# Binder substitutions at the surface of a Nibrella SRPBCC protein

The target is an SRPBCC family protein from Nibrella, or possibly one domain of it.

Target sequence: MTTNLTKSFDVEQPIDLVWATLTDPPQIVDCVPGASLTEQVDADNYKGYVGLKFGPVKAGYDGLVTFVERDAVNKKMALKGMGIDSKGKGNAEMLMNATLTEVNGMTHVEATMDISITGMLAQFGARLINDVSNQVFDQFVNNFKKKLATAGIESGEAPAESTAEESKSGIGGFIKKLF

Starting minibinder: DDEIERLLDEFERAIRAGAPRAAIEAAKERALERFYYTLRANLSKDGGFRPFSPEVDAAMLRLFALIEEAERIFNQ

Predicted complex (target, then binder):
């Protein structure tokens, strides 16, 4: 079954900071509930996992995320996600497009997602997938705003040096500050 | 009496009676519709679901087993 979602949000941070963070999977993966990044295959391709528990059933997807577009000049990006259920009983595909614009001193993010899914979760239809996706998106936005508020403070206080040393450990740098 | 159990009983009976595919699918869809509201009511902010009671967990496992059985029949 297939469904489409359009979502938007505003961030009180400079557009270049929002762009840099949003287009860096190691920085954003901890903002997505149930997701983890397992490998960077190359500049455009990342392997990961996303899990969802509903009652006695766990749905898990081993996936590949591909940047189809990263246009830093126009602040447009496109991601293609492809996932196979960890037990081989279903597939998920996603095409996300996002555009950033500067509005009243803030960054406006508009994203569309085309989602195609098979297997047991798809039996419940688009209503459940949309409900889950809306909750995941809202949680992502909240987590993303918190991450940017912390990064904005650090950037403003210590220019060149803080970016190298505090984020040197990769994915774990900002996660350690949150937990 | 629990409507979930009644709907699962109807679905199981359609399968066991060898009902036409359309009748088995209709019974399946009625059960799925009822479970959708249970899932929606327990959907948490992180997109996961709050824990269900043992009775609801058992009913959900029964639903999935019946769906798998119906699919085996349809693919014969």
């Amino acid at each position: 079954m297939t469904t489409n979602l359009t979502k938007s949000f505003d961030v009180e941070q400079p557009i270049d900071l929002v762009w840099a963070t949003l287009t860096d999977p190691p920085q954003i993966v901890d903002c997505v509930p149930g997701a983890s990044l397992t490998e960077q295959v190359d500049a455009d391709n990342y392997k990961g996992y996303v899990g969802l528990k509903f009652g006695p059933v766990k749905a898990g997807y081993d996936g590949l995320v591909t940047f189809v577009e990263r246009d830093a000049v126009n602040k447009k990006m496109a991601l293609k996600g492809m996932g196979i259920d960890s037990k081989g009983k279903g597939n998920a595909e996603m095409l996300m497009n996002a555009t950033l614009t500067e509005v009243n001193g803030m960054t406006h993010v508009e994203a569309t997602m085309d989602i195609s899914i098979t297997g047991m979760l798809a039996q419940f239809g688009a209503r459940l997938i949309n409900d889950v996706s809306n909750q995941v998106f809202d949680q992502f936005v909240n987590n993303f705003k918190k991450k940017l508020a912390t990064a904005g403070i650090e950037s403003g206080e210590a220019p060149a040096e803080s970016t190298a040393e505090e984020s040197k450990s990769g994915i774990g740098g900002f996660i350690k500050k949150l937990f | 009496d629990d409507e979930i159990e009644r709907l699962l009983d109807e679905f199981e009976r359609a399968i066991r009676a060898g009902a036409p595919r359309a009748a088995i699918e209709a019974a399946k869809e009625r059960a799925l519709e009822r479970f959708y509201y249970t899932l929606r009511a327990n959907l948490s902010k992180d997109g996961g679901f709050r824990p269900f009671s043992p009775e609801v967990d058992a009913a959900m496992l029964r639903l999935f087993a019946l769906i798998e059985e119906a699919e085996r029949i349809f693919n014969q």

Every structure and every effect on binding described here is a computational prediction, not a measurement.

## Helix 2 and the residues just beyond it

The first variant changes Leu32 to Lys in the binder's helix 2, where the leucine rests against the target's Gln123 and Phe124. The substitution yields a binder predicted to grip the target less firmly than the starting design, which remains the incumbent, or best design so far.

Lys32 still meets Gln123 and hydrogen-bonds to its backbone, but it leaves Phe124, and the binder's Lys28 loses its own hydrogen bond to Gln123. The new polar contact probably cannot repay the loss of a nonpolar partner for the aromatic ring.

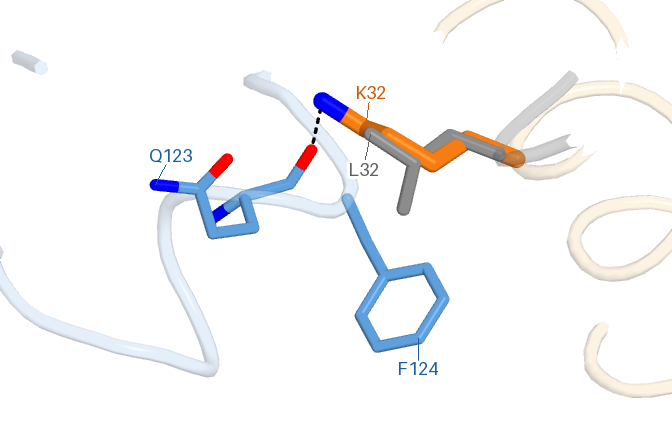
Leu32 to Lys beside Gln123 and Phe124, with the old side chain in gray, the new one in orange and target residues in blue. Each close-up shows one of several predicted models, with close polar atoms joined by dashes; a bond that most other predictions lack is treated as absent in the text.

Ser44 to Arg alters a residue in the loop after helix 2 that only grazes the target's Gln135. According to the prediction, this variant binds better, and it becomes the incumbent.

Arg44 also only grazes Gln135, so its own contacts do not explain the gain. Elsewhere, the binder's Phe52 and Leu63 reach the target's Phe54 and Phe124, respectively, while its Lys28, Phe49 and Ile67 lose contacts. Any benefit may be indirect.

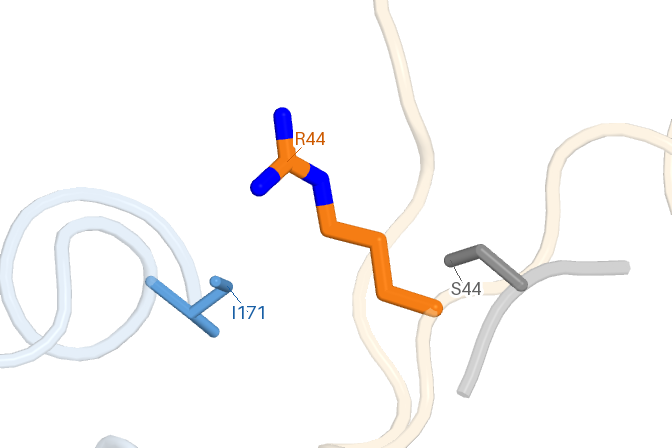
Ser44 to Arg, with the target's Ile171.

The next variant combines Leu39 to Trp in helix 2 with Phe64 to Thr in helix 3. Leu39 lies against the target's Phe54, Phe124 and Leu128, and Phe64 against its Phe54, Val57, Met120, Gln123 and Phe124. Compared with the incumbent, the variant's predicted binding is judged far worse.

The binder shifts on the target. Trp39 trades Phe124 for Asp131 and Val132, and Thr64 retains only Met120. This variant alone cannot apportion the loss between them.

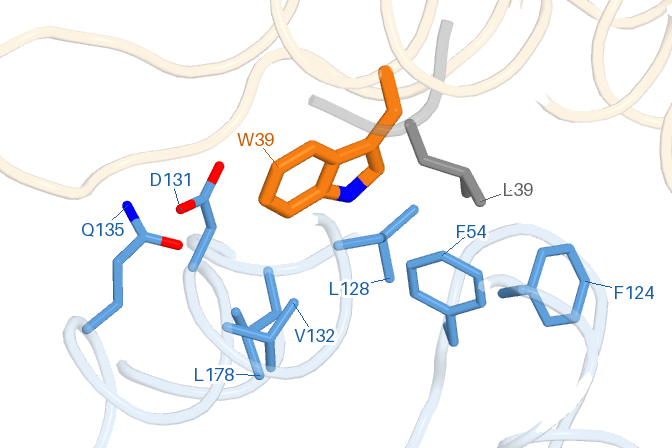
Leu39 to Trp among the target's Phe54, Phe124, Leu128, Asp131 and Val132.

Leu39 to Trp is then made alone, replacing the same contacts with the target's Phe54, Phe124 and Leu128. It seems from the model that this variant binds far less strongly than the incumbent.

The binder shifts again. Trp39 reaches the target's Asp131 and Val132, while the binder's Leu43 loses both and Arg40 no longer rests against Asp131. Tryptophan is thus sufficient for a large loss, probably because its indole is too bulky for a site that fits leucine.

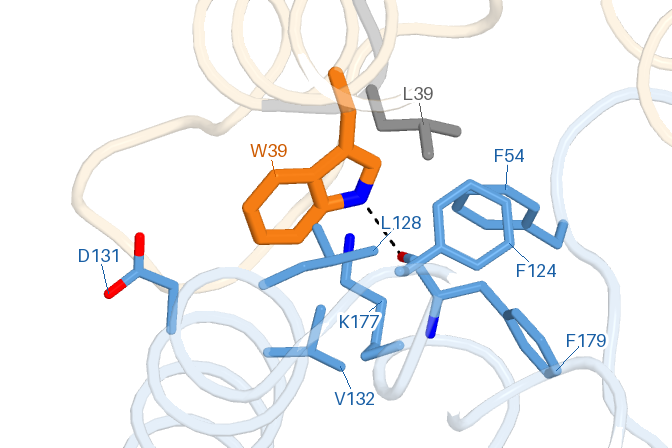
Leu39 to Trp as a single substitution, with the target's Phe54, Phe124, Leu128, Asp131 and Val132.

## The loop and its flanking helices

Asp46 to Leu, in the loop, is paired with Met60 to Tyr, in helix 3. Asp46 touches the target's Pro33 and Gln139, and Met60 its Phe54 and Pro56. The pair yields a binder predicted to grip far less firmly than the incumbent.

The model cannot place this binder reliably, so there are no new contacts to interpret. Either the loss of a charged loop residue or the added bulk at position 60 could be responsible.

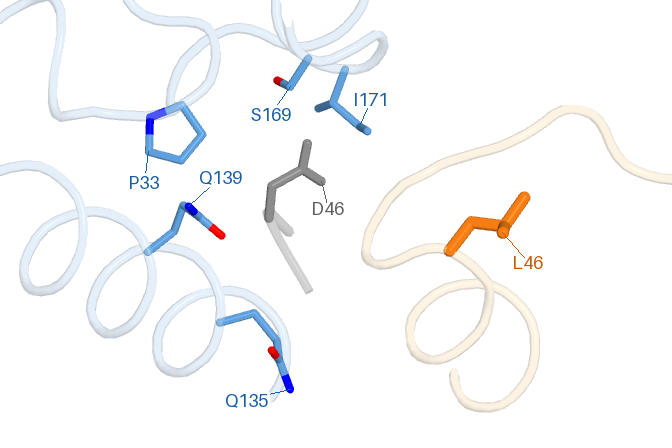
Asp46 to Leu, laid onto the earlier design's pose, near the target's Pro33, Gln135 and Gln139.

Lys45 to Glu and Phe49 to Leu both fall in the loop. Lys45 brushes the target's Gln135 and Gln139, while Phe49 sits against its Phe54 and Val132. The prediction has this variant binding far worse than the incumbent.

Neither new residue keeps a consistent contact, and the binder's Phe52 also leaves the target's Phe54. Leucine may be too short to replace the aromatic ring, although the charge reversal at position 45 could matter too.

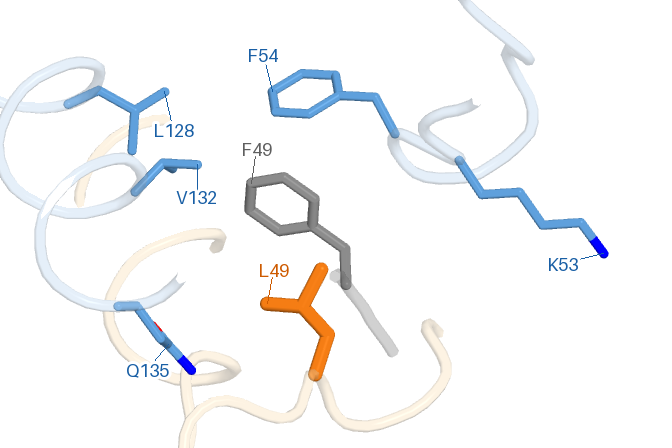
Phe49 to Leu, with the target's Phe54, Leu128 and Val132.

Arg40 to Leu replaces a helix 2 residue that lies against the target's Asp131 and forms a salt bridge with it. Set against the incumbent, the variant's computed binding is far worse.

Leu40 still touches Asp131 but offers no positive charge. With no other contact changing, the lost salt bridge is the likely cause: a hydrocarbon can cover a carboxylate but cannot compensate for the water it displaces.

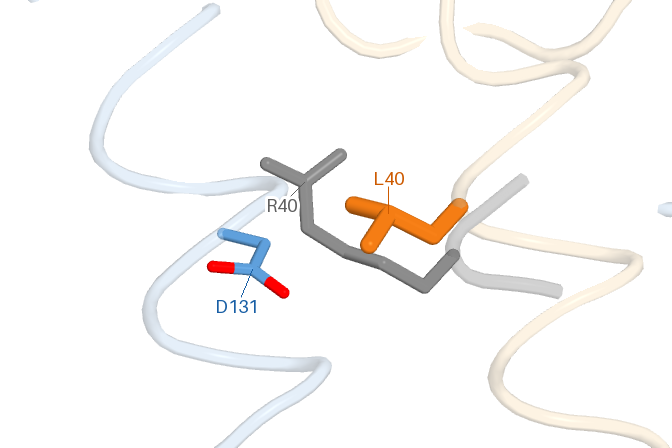
Arg40 to Leu beside the target's Asp131.

Back in the loop, Arg44 to Leu accompanies Asp46 to Tyr. Arg44 skims the target's Gln135, and Asp46 meets its Pro33 and Gln139. This variant appears, in the model, to bind far less strongly than the incumbent.

Leu44 has no lasting contact, and Tyr46 instead makes a backbone hydrogen bond to Lys177 near the target's C-terminus. The binder's Arg40, Phe52 and Leu63 also lose contacts. The loop may need its charged residues, but the two effects cannot be separated.

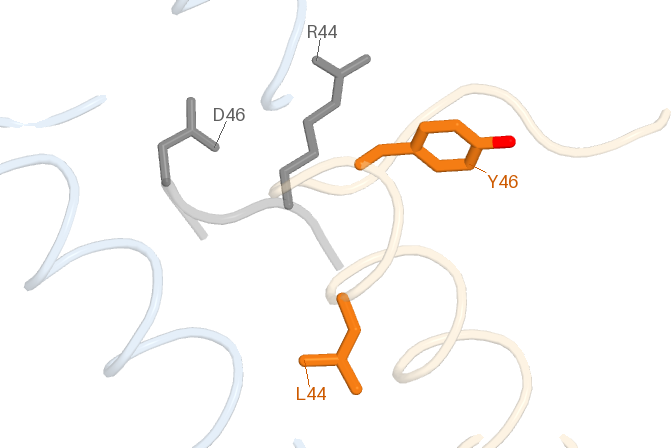
Arg44 to Leu and Asp46 to Tyr, with the old binder laid onto the new pose and no target residue near enough to draw.

## Helix 3 and the N-terminus

Asp57 to Asn and Phe64 to Thr both lie in helix 3. Asp57 touches the target's Pro56, and Phe64 spans its Phe54, Val57, Met120, Gln123 and Phe124. Together they yield a binder predicted to grip more firmly, and both are carried into the new incumbent.

Asn57 keeps Pro56, and Thr64 touches only Met120. The binder's Lys28 regains its hydrogen bond to the target's Gln123, Phe49 regains Leu128 and Ile67 regains Met120, although Phe35 leaves Phe124. A smaller residue at 64 may let the helices settle, or a neutral one at 57 may better suit the proline. Neither is tested alone.

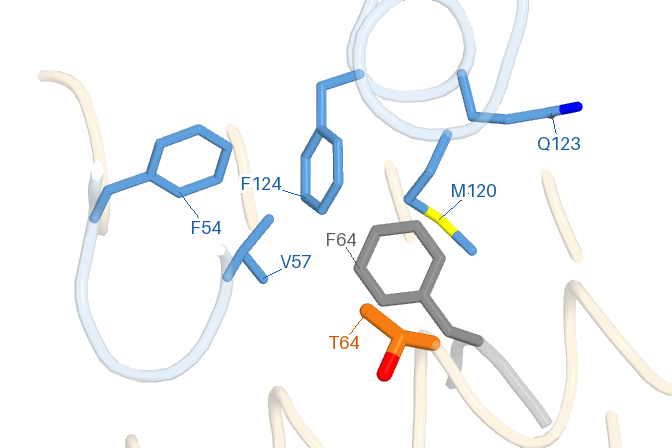
Phe64 to Thr, with the target's Phe54, Val57, Met120, Gln123 and Phe124.

Met60 to Val shortens the helix 3 side chain that meets the target's Phe54 and Pro56. According to the prediction, the variant binds about as well as the incumbent, which is retained.

Val60 keeps only Pro56, while the binder's Thr64 gains the target's Phe124. The lost and gained contacts may roughly cancel.

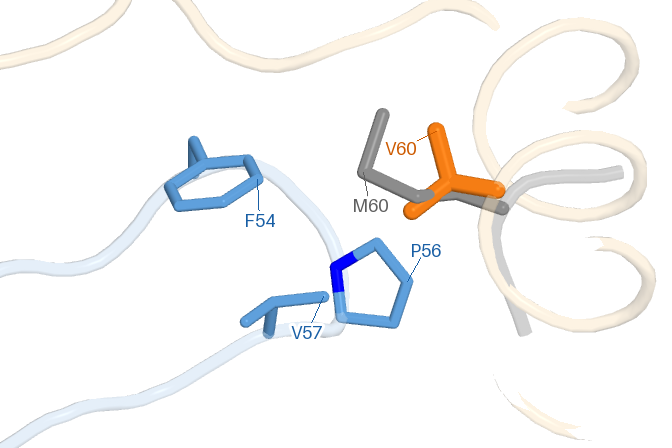
Met60 to Val near the target's Phe54, Pro56 and Val57.

Asp1 to Ser changes the binder's N-terminal residue, which has no persistent contact with the target. Its predicted binding is judged about equivalent to the incumbent's, and Asp1 stays.

Ser1 makes no regular contact either, so the position probably contributes little to recognition.

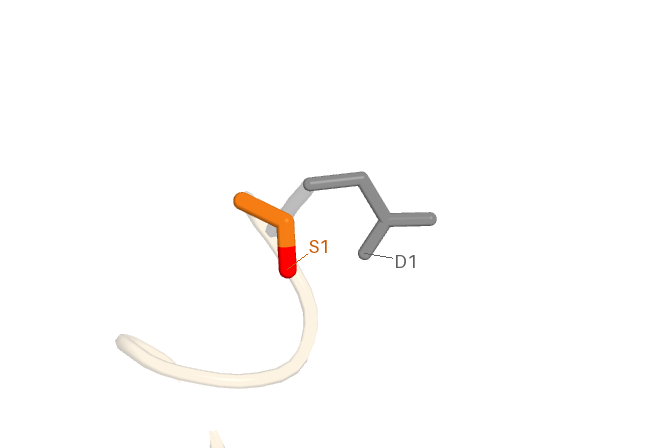
Asp1 to Ser, with no target residue near enough to draw.

Met60 to Leu revisits the residue lying against the target's Phe54 and Pro56. It seems from the model that this variant binds more strongly, and it becomes the incumbent.

Leu60 gives up Phe54 but keeps Pro56 and adds Val57 and Phe124. Reaching farther than valine and less flexible than methionine, leucine plausibly makes a better bridge between these nonpolar parts of the target.

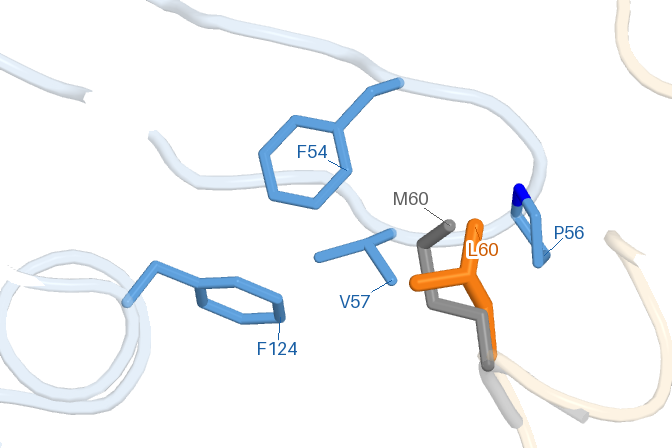
Met60 to Leu among the target's Phe54, Pro56, Val57 and Phe124.

## Around the target's Phe124 and its helical neighbors

Glu71 to Ser replaces a helix 3 residue that hydrogen-bonds to the target's Gln123. It yields a binder predicted to grip about as firmly as the incumbent, and is not adopted.

Ser71 makes no sustained contact. The hydrogen bond appears dispensable, perhaps because water can satisfy the same groups.

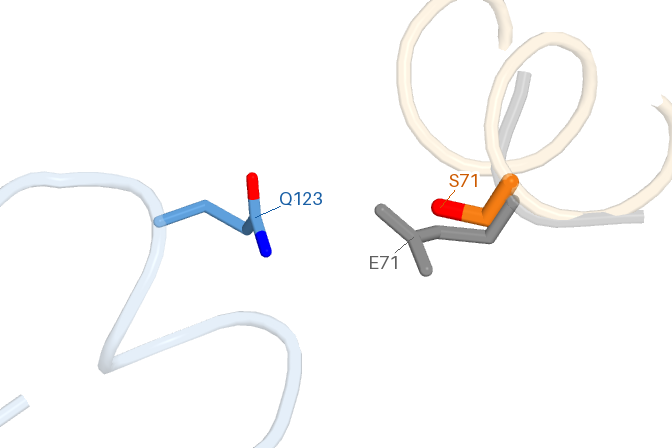
Glu71 to Ser beside the target's Gln123.

Leu60 to Phe and Thr64 to Phe put aromatic rings on successive turns of helix 3. Leu60 touches the target's Pro56, Val57 and Phe124, and Thr64 its Met120. The variant is predicted to bind worse than the incumbent.

Phe60 keeps Pro56 and Phe124, while Phe64 contacts Val57, Met120 and Phe124. Farther off, the binder's Lys28, Asp46 and Phe49 lose the target's Gln123, Gln139 and Leu52, respectively. The rings may crowd the interface, though neither can be blamed individually.

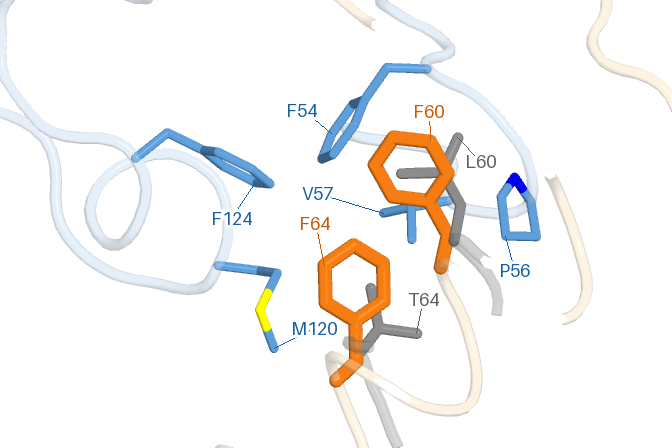
Leu60 to Phe and Thr64 to Phe, with the target's Pro56, Val57, Met120 and Phe124.

Leu60 to Tyr, made singly, replaces the leucine lying against the target's Pro56, Val57 and Phe124. Compared with the incumbent, its computed binding is judged far worse.

Tyr60 touches the same residues, but the binder's loop loses contacts: Asp46 with the target's Gln139, Phe49 with Leu52, and Phe52 with Phe54. The large ring and polar hydroxyl probably fit this nonpolar site poorly, with effects that spread to the loop.

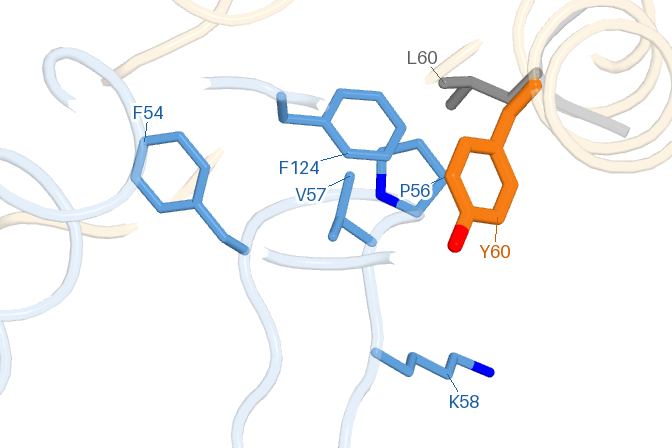
Leu60 to Tyr near the target's Pro56, Val57 and Phe124.

Tyr36 to Met, in helix 2, is combined with Leu60 to Tyr. Tyr36 rests on the target's Arg127 and Leu128 and hydrogen-bonds to its Asp131, while Leu60 meets its Pro56, Val57 and Phe124. The variant appears, by prediction, to bind far less strongly than the incumbent.

No dependable arrangement of the complex emerges. Methionine lacks tyrosine's hydrogen-bonding hydroxyl, but Tyr60 alone already causes a large loss, so the cost at position 36 is unknown.

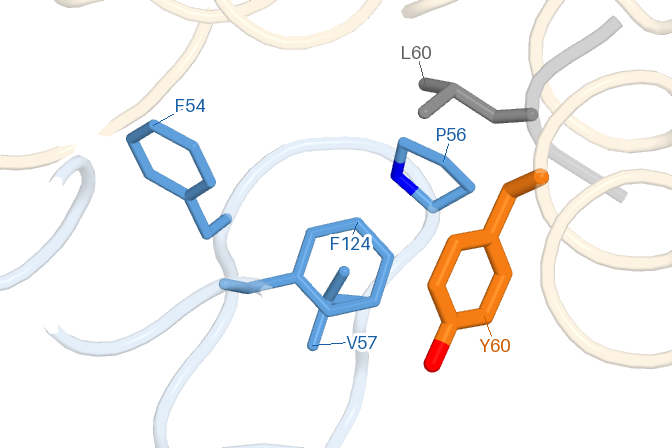
Leu60 to Tyr in the double variant, with the target's Phe54, Pro56, Val57 and Phe124.

Glu71 to Gln removes the charge from the helix 3 residue that hydrogen-bonds to the target's Gln123. The resulting binder is expected to grip about as firmly as the incumbent, which stays.

Gln71 makes only a glancing contact with Gln123. As with serine, losing the hydrogen bond seems to cost little.

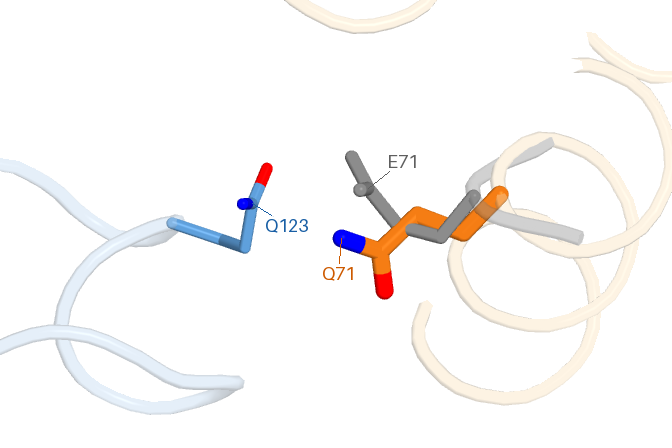
Glu71 to Gln beside the target's Gln123.

Leu43 to Arg, in the loop, comes with Leu63 to Val, in helix 3. Leu43 lies against the target's Asp131, Val132 and Gln135, and Leu63 against its Phe124. According to the prediction, the variant binds far worse than the incumbent.

Its position on the target is too uncertain to assign contacts. Arginine may bring an unwelcome charge against Val132, and valine may fall short of Phe124, but neither explanation is isolated.

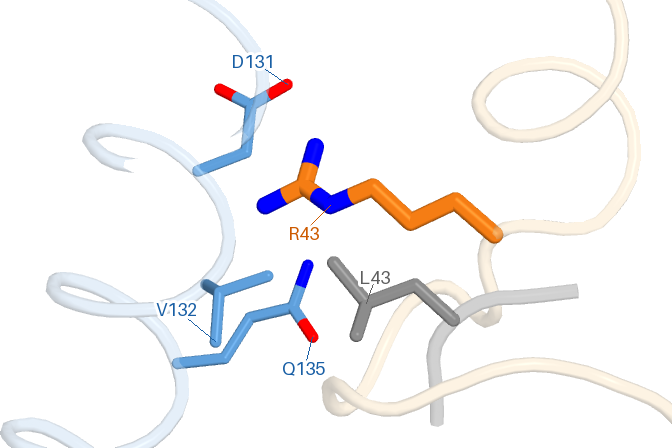
Leu43 to Arg, with the target's Asp131, Val132 and Gln135.

## The assembled interface

The best design carries Ser44 to Arg, Asp57 to Asn, Met60 to Leu and Phe64 to Thr. It is predicted to bind far better than the starting design, and its interface is modelled with confidence.

Final minibinder: DDEIERLLDEFERAIRAGAPRAAIEAAKERALERFYYTLRANLRKDGGFRPFSPEVNAALLRLTALIEEAERIFNQ

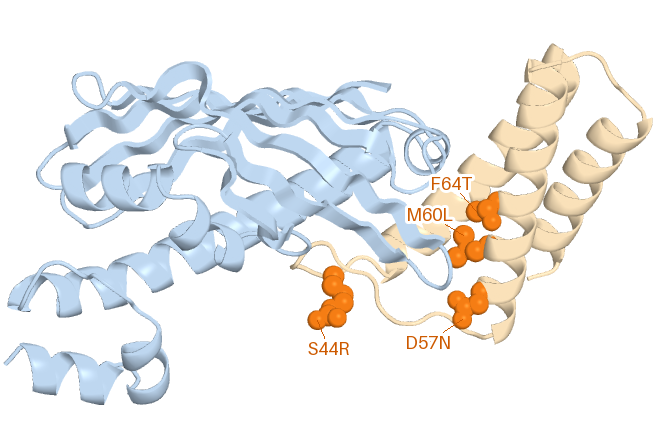
The final complex, with the target in pale blue, the binder in pale orange and the side chains that differ from the start as orange spheres.

The predictions favor a closely fitted nonpolar surface over the target's Phe54, Pro56, Val57, Phe124, Leu128 and Val132. On the binder, leucine suits positions 32, 39 and 60, whereas lysine at 32, tryptophan at 39 and tyrosine at 60 are best avoided. Leu43, Phe49 and Leu63 complete this surface, though they are changed only in pairs with other residues. In helix 3, the small Thr64 and neutral Asn57 are favored as a combination.

Among polar contacts, the predictions most clearly favor a positive charge at binder position 40, opposite the target's Asp131. Arginine is preferred to serine at 44 for reasons the contacts leave unclear, and keeping Tyr36 and Asp46 is prudent, although their effects are not isolated. Binder positions 1 and 71 tolerate the polar replacements tried. Overall, the predictions favor keeping the salt bridge and filling the nonpolar site without crowding it.